The target, a Sel1 repeat family protein from Pseudomonas: MKFRTNSSSVTPSGSPAEAPKKRFSLRVAIWLLDNPRLGTNPSIKHVAGHLLKQPARQGVVLAQSRLGQLMCRDCGSKRDQRIGQALLRNAARAGDESAQQELNKIED

The starting binder, a nanobody numbered sequentially along its chain: QVQLVETGGGLVQPGGSLRLSCTASGFTFSNYLMTWYRQAPGKQRELVAVIDHDGSDTNYTDSVRGRFTISRDNTKNMVYLQMNSLKPEDTAVYYCNVLDGNSWGQGTQVTVSS

Predicted structure:
Amino acid sequence: MKFRTNSSSVTPSGSPAEAPKKRFSLRVAIWLLDNPRLGTNPSIKHVAGHLLKQPARQGVVLAQSRLGQLMCRDCGSKRDQRIGQALLRNAARAGDESAQQELNKIED
Amino acid sequence: QVQLVETGGGLVQPGGSLRLSCTASGFTFSNYLMTWYRQAPGKQRELVAVIDHDGSDTNYTDSVRGRFTISRDNTKNMVYLQMNSLKPEDTAVYYCNVLDGNSWGQGTQVTVSS
């Protein structure tokens, strides 16, 4: 297990003195998306995306990366694609390789 | 007409066990991932456990992993939560629901107190 020894923390929206907020909804979303049986199901992707919204607003990099990927790949609206790309840029700036790879596909 | 009825709560000493049951109706139960949530006084409702459609995959919040077991019976439209090694911090009203659902039952009170 690796501890965070030096982190550029995103600003949390909650109390700074509390332990990190429960992230089970984030883990459930990732668990759903990474499950080979569940992660290809559109209804499951929709639920996972909904679960990712609050952590992404709170600045959790993994949530921004995964929600950004979903919004760019699976939503047809221009608004959703623009929001998804912004989320991917935030996550890539924080070092998320998957977000950077997804942005590379969009750049031509 | 979604109905969710939770039962099995009660007062128990630390280290004790309880088994919660949830009867679901008004929807096609086997099409949904099912969950247990809990809400302590003055706190937000939190997701505790999730089980997939056929019960083969489960996931748990860290504070209950190894102590709680979610299961389901699709022939009876029921979901269960076996709670072992209960702690005072498990005290809450427990609710079942579909994952990310917005229809709630009355819940069942679990109180862990010495």

The site was largely helical, with the target's F24, V28, W31, I44, V47 and L51 offering nonpolar surface, R27 and H50 offering polar groups, and a loop carrying R37 and L38. The starting binder surrounded W31 with CDR1 and CDR2, set framework residues against F24 and R27, and reached V47 with CDR3. All structures and binding outcomes described here came from computation, not experiment.

The first mutant combined D57→G and L99→F. In CDR2, D57 had packed on the target's W31 and hydrogen-bonded to its N35; in CDR3, L99 had touched the target's V28 and V47. The variant looked like a far worse binder in prediction than the starting design. No reliable pose emerged, and either the lost side chain or the added bulk could have been responsible.

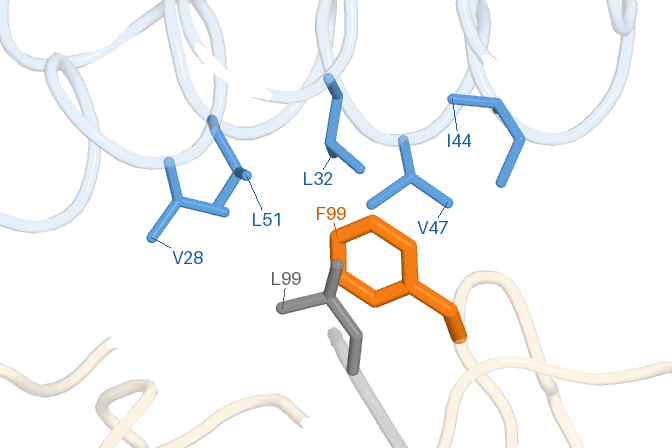
L99→F beside target V28, V47 and L51, with the old side chain gray, the new one orange and target residues blue. In every panel, a dashed line is a polar contact in that particular model; the text follows the consensus of the predictions, so the two can differ.

Next came D54→H in CDR2 and D100→E in CDR3. D54 had no stable contact, while D100 lay against the target's V47 and H50, hydrogen-bonding to the latter. When both were introduced, predicted binding improved, and the pair was carried forward. H54 also lacked a stable partner. E100 kept V47 and the hydrogen bond while reaching the target's L51, and the binder's L33 gained target I44. Glutamate's extra methylene may have helped, but neither mutation was tested alone.

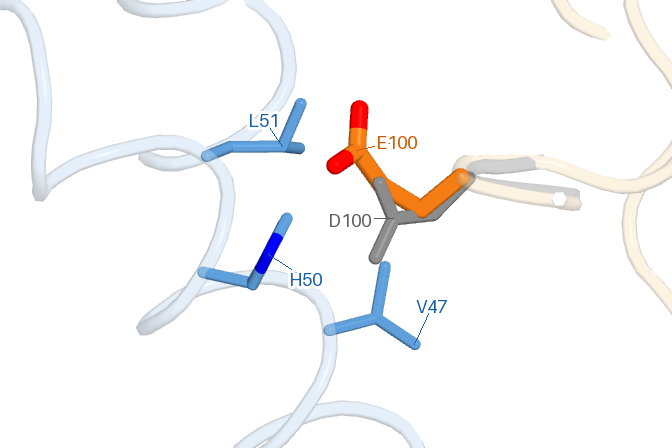
D100→E near target V47, H50 and L51.

E100→L removed the carboxylate that had bonded to the target's H50. It appeared to impair modelled binding. Leucine packed on target V47, H50 and L51 but could not hydrogen-bond, and the binder's L33 lost target I44. Nonpolar contact evidently did not make up for the polar group.

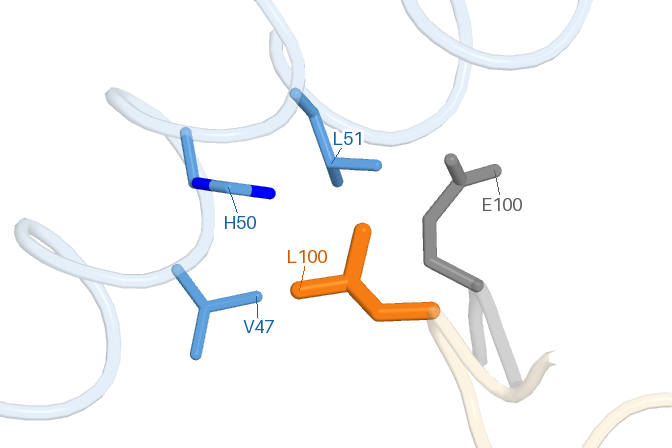
E100→L near target V47, H50 and L51, with the old binder laid onto the new pose.

H53→L changed a CDR2 residue that grazed the target's L38 and I44, while E100→G removed the side chain meeting its V47, H50 and L51. The mutant looked like a large step backward in prediction. It had no dependable pose; lost packing and a looser CDR3 were plausible causes, though H53→L may have contributed.

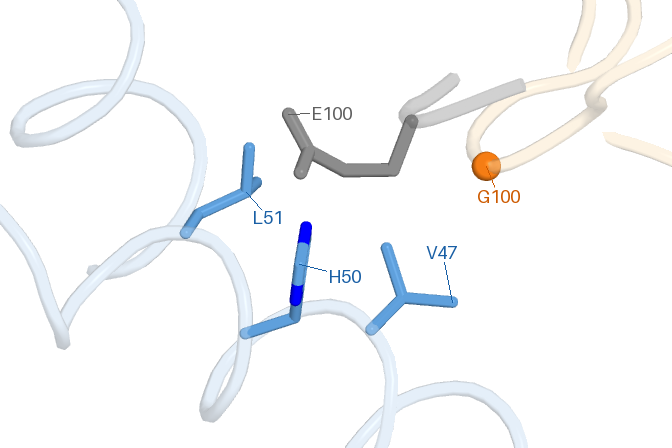
E100→G near target V47, H50 and L51.

D57→S shortened a side chain resting on the target's W31, and E100→P replaced the partner of its H50. The variant was predicted to bind far worse than the running best. Its placement was uncertain. Proline restricts the backbone and lacks a carboxylate, but its effect could not be separated from serine's.

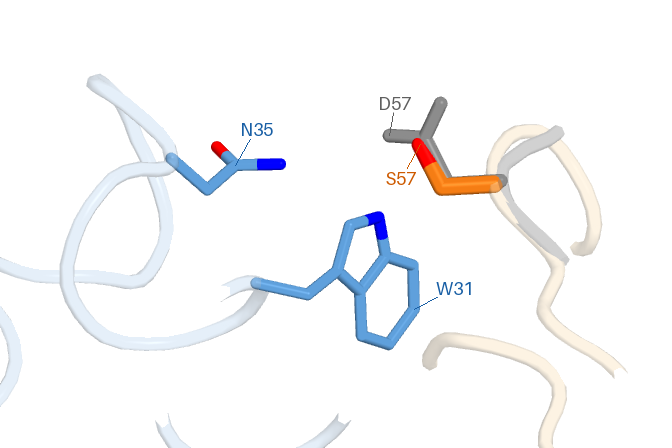
D57→S near target W31 and N35, with the variant laid onto the earlier pose.

D57→E and L99→W enlarged the residues touching the target's W31 and V47, respectively. When they entered the running best, computed binding declined steeply. No convincing complex formed, perhaps because one or both side chains were too large.

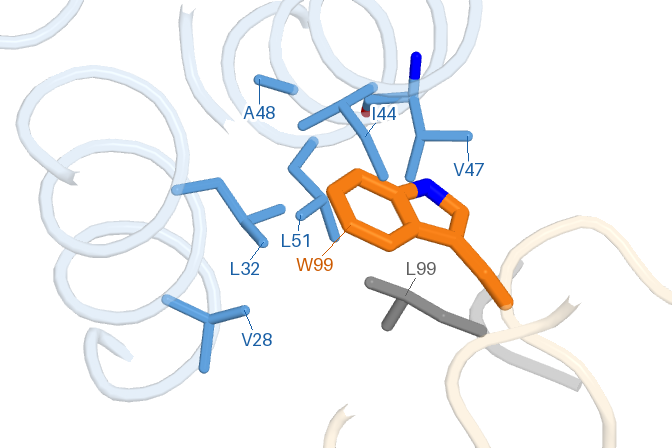
L99→W among target V28, L32, V47 and L51, with the variant laid onto the earlier pose.

T58→V altered a CDR2 residue that only brushed the target's W31, and L99→I reshaped the contact with its V47. Together they appeared to impair predicted binding severely. The pose was unresolved, leaving no contacts to explain so large an effect from such modest mutations.

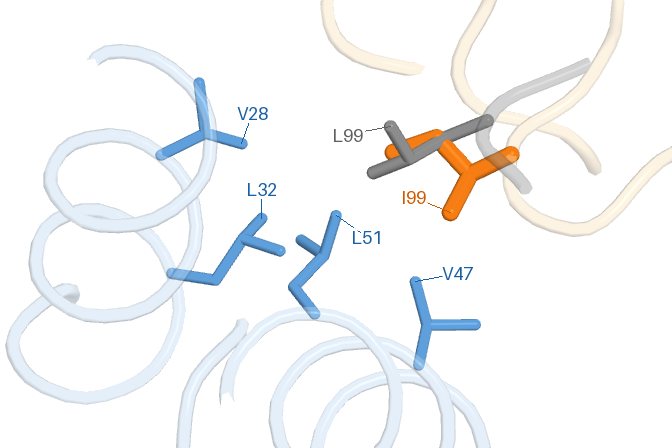
L99→I near target V28, V47 and L51, with the variant laid onto the earlier pose.

L33→E put a charge in CDR1 where leucine had packed on the target's I44. The mutant looked like a major setback in the model. It found no reliable pose, probably because burying a carboxylate against nonpolar surface costs it its hydration.

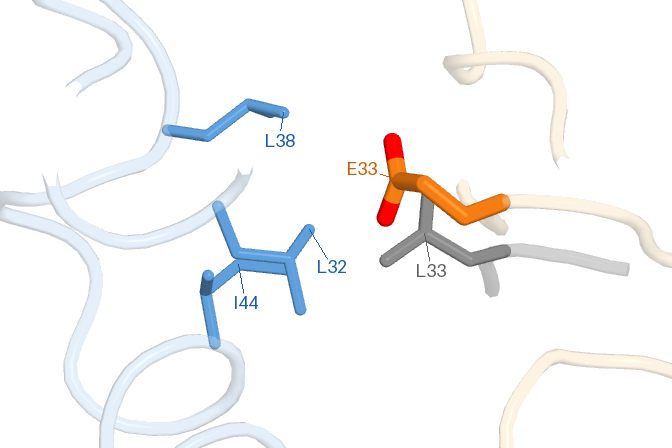
L33→E near target L32, L38 and I44.

L33→P and L99→I changed the leucines lying on the target's I44 and V47. This variant looked like a much weaker binder in prediction. Its position could not be established, and either altered shape might have spoiled the fit.

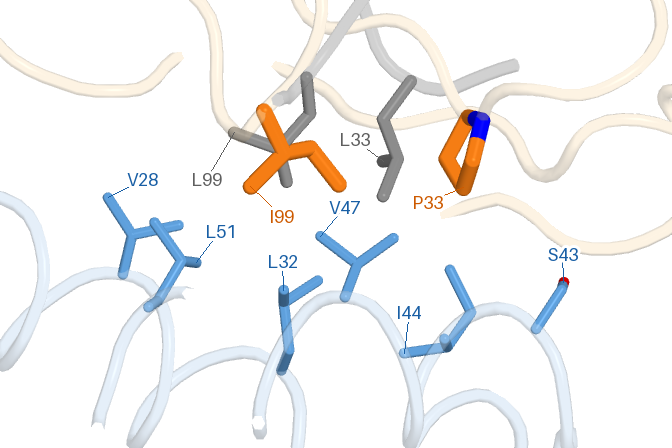
L33→P and L99→I near target V28, L32, I44 and V47.

N59→K lengthened a CDR2 residue that touched the target's F24 and W31. When it was introduced, predicted binding improved, and the mutant became the running best. Lysine kept both partners. The binder's L33 switched from target I44 to W31, and its R65 no longer lay near the like-charged target R27. Lysine's long aliphatic stem and terminal cation both suit aromatic rings, which may explain the gain.

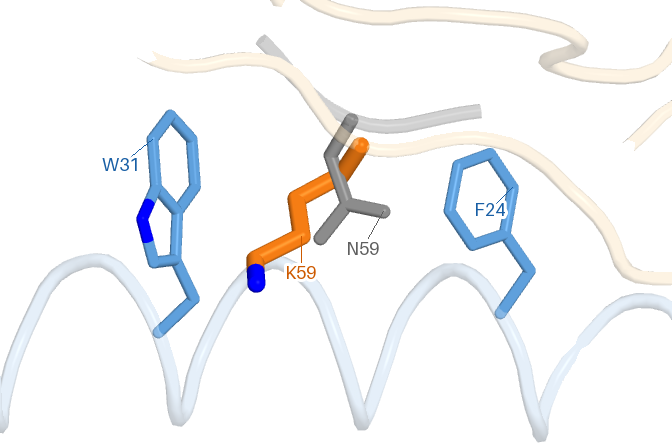
N59→K beside target F24 and W31.

D57→I made a contact with the target's W31 nonpolar. It appeared to impair computed binding greatly. Isoleucine touched target W31 and R37, but the binder's L33 slipped from W31 back to I44, and its Y60 lost a backbone hydrogen bond to target R27. The branched side chain may have displaced the surrounding interface.

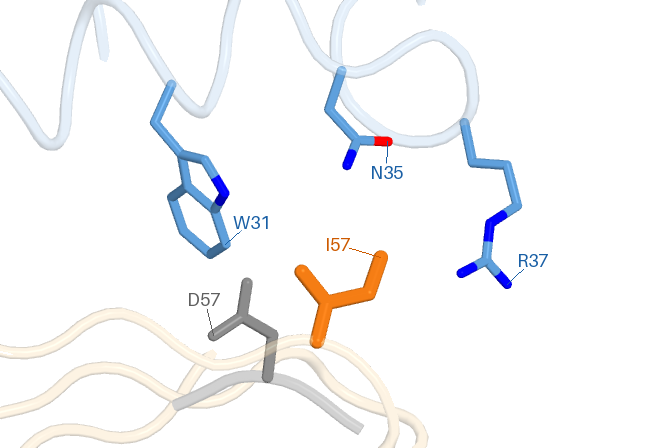
D57→I near target W31, N35 and R37.

H53→D placed an acid where histidine had only skimmed the target's R37, L38 and I44. The mutant looked like an improvement in prediction and was carried forward. D53 formed a salt bridge with target R37, the binder's H54 packed on the same arginine, and its L33 gained target L38. Charge pairing probably drew the binder against this loop.

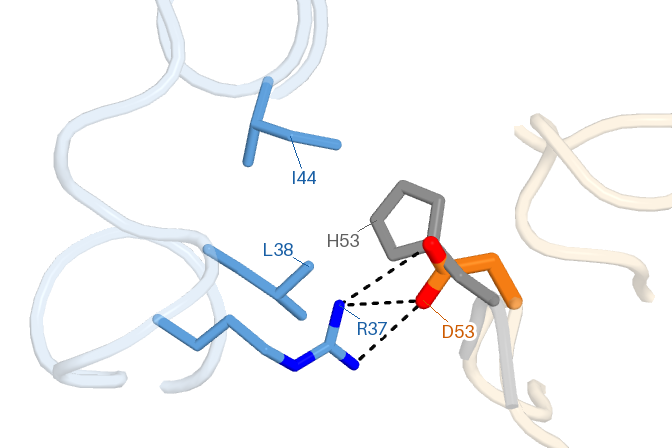
H53→D near target R37, L38 and I44.

L33→F enlarged a residue packed on the target's W31 and L38, while D52→E lengthened a CDR2 residue that touched W31 and formed a salt bridge with target R37. The variant was predicted to bind far worse than the running best. The pose shifted: F33 added target L32, E52 kept the salt bridge but left W31, and the binder's H54 lost R37. Crowding was a likely cause.

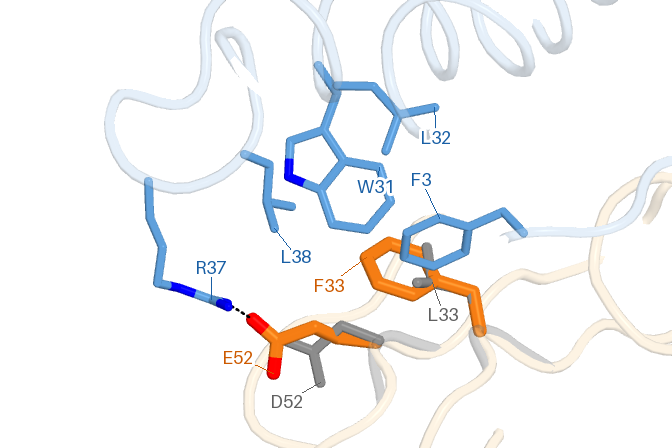
L33→F and D52→E near target W31, L32, R37 and L38, with the old binder laid onto the new pose.

D52→T removed the charge from the residue meeting the target's W31 and R37. Predicted binding held steady, and the running best kept D52. Threonine packed on target W31 and L38 without a salt bridge, while the binder's L33 lost W31. That bridge thus seemed dispensable, perhaps offset by the new packing.

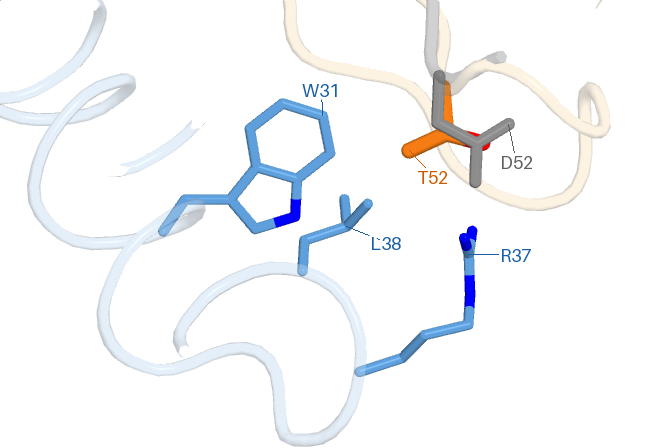
D52→T near target W31, R37 and L38.

D53→E extended the binder's other acid paired with the target's R37. It appeared to impair modelled binding. The salt bridge survived, so the contacts did not explain the decline; a longer, more flexible side chain may have paired less favorably.

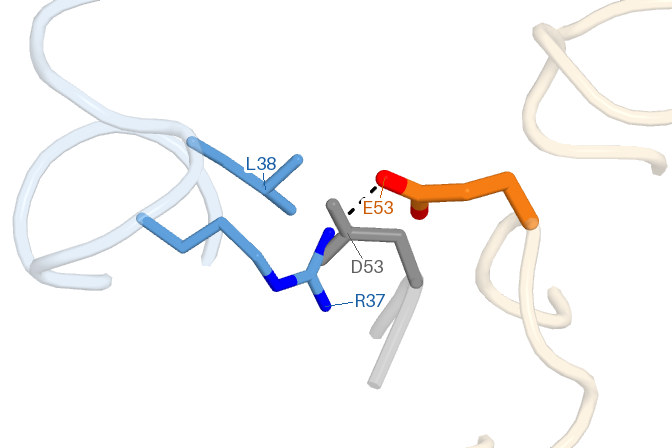
D53→E near target R37 and L38.

D52→Y put a ring in place of the small acid adjoining the target's W31 and R37. The mutant looked like a large step backward in prediction. No credible pose remained, suggesting that a space that accepted aspartate or threonine could not hold tyrosine.

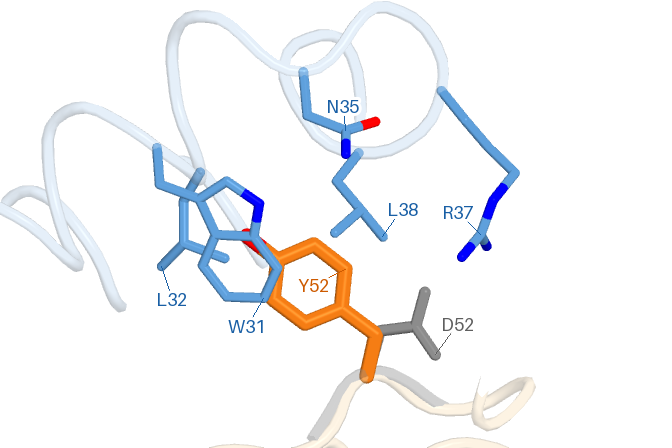
D52→Y among target W31, L32, R37 and L38, with the variant laid onto the earlier pose.

L33→F was then made alone, at the contact with the target's W31 and L38. It looked like a far worse binder in the model. Phenylalanine kept both partners and added target L32, so touching more residues did not mean fitting better. The ring was probably too bulky, and could by itself have accounted for the earlier decline alongside D52→E.

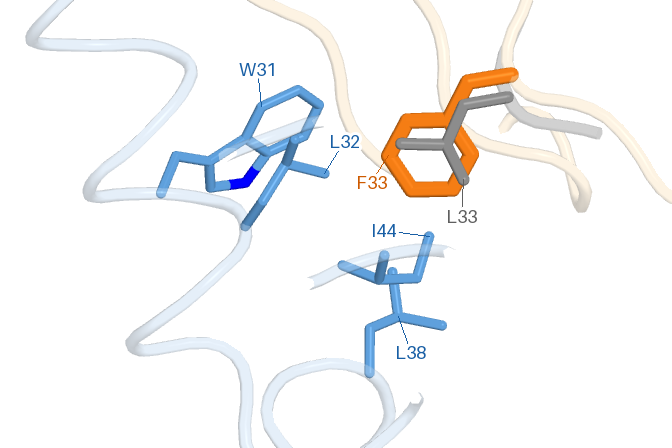
L33→F among target W31, L32, L38 and I44.

D52→E and L99→F enlarged the residue meeting the target's W31 and R37 and the one touching its V47. When both were introduced, predicted binding fell sharply. The complex had no trustworthy pose, and the loss could not be assigned to either mutation.

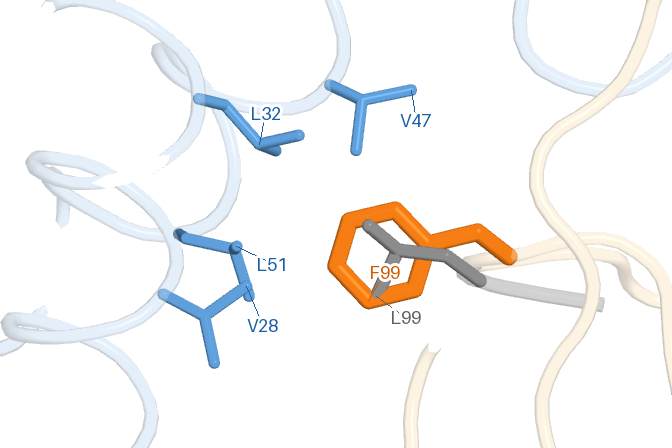
L99→F near target V28, L32, V47 and L51.

The best design overall carried H53→D, D54→H, N59→K and D100→E. It was predicted to bind far better than the starting design, with moderate confidence in its interface.

Its sequence: QVQLVETGGGLVQPGGSLRLSCTASGFTFSNYLMTWYRQAPGKQRELVAVIDDHGSDTKYTDSVRGRFTISRDNTKNMVYLQMNSLKPEDTAVYYCNVLEGNSWGQGTQVTVSS

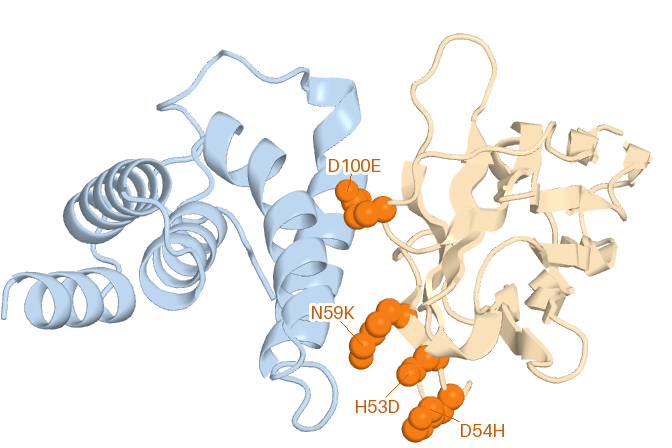
The final complex, with the target pale blue, the binder pale orange and the side chains that differ from the start as orange spheres.

The predictions favored a close fit around the target's W31, supplied by the binder's L33, V50, D52, D57 and K59. Position 33 did best with leucine, rather than an acid or an aromatic ring. Position 52 needed a small side chain, though not necessarily a charged one. Aspartate was preferred at 57, where it hydrogen-bonded to W31 in the final model, and lysine at 59, against the target's F24 and W31. At the target's R37, the short acid D53 was favored over histidine or glutamate, with the binder's H54 alongside.

The target's V47 was covered by the binder's L99 and E100. Glutamate outperformed leucine at 100, although its hydrogen bond to target H50 was absent from the final model. Every replacement of L99 fared badly, but always with a second mutation. The framework contacts went untested: binder L47 and T61 on target F24, and binder Y60 and D62 with target R27. Overall, the predictions favored compact packing with well-placed charges, and argued against added bulk at 33 and 52 or nonpolar replacements for the acids at 57 and 100.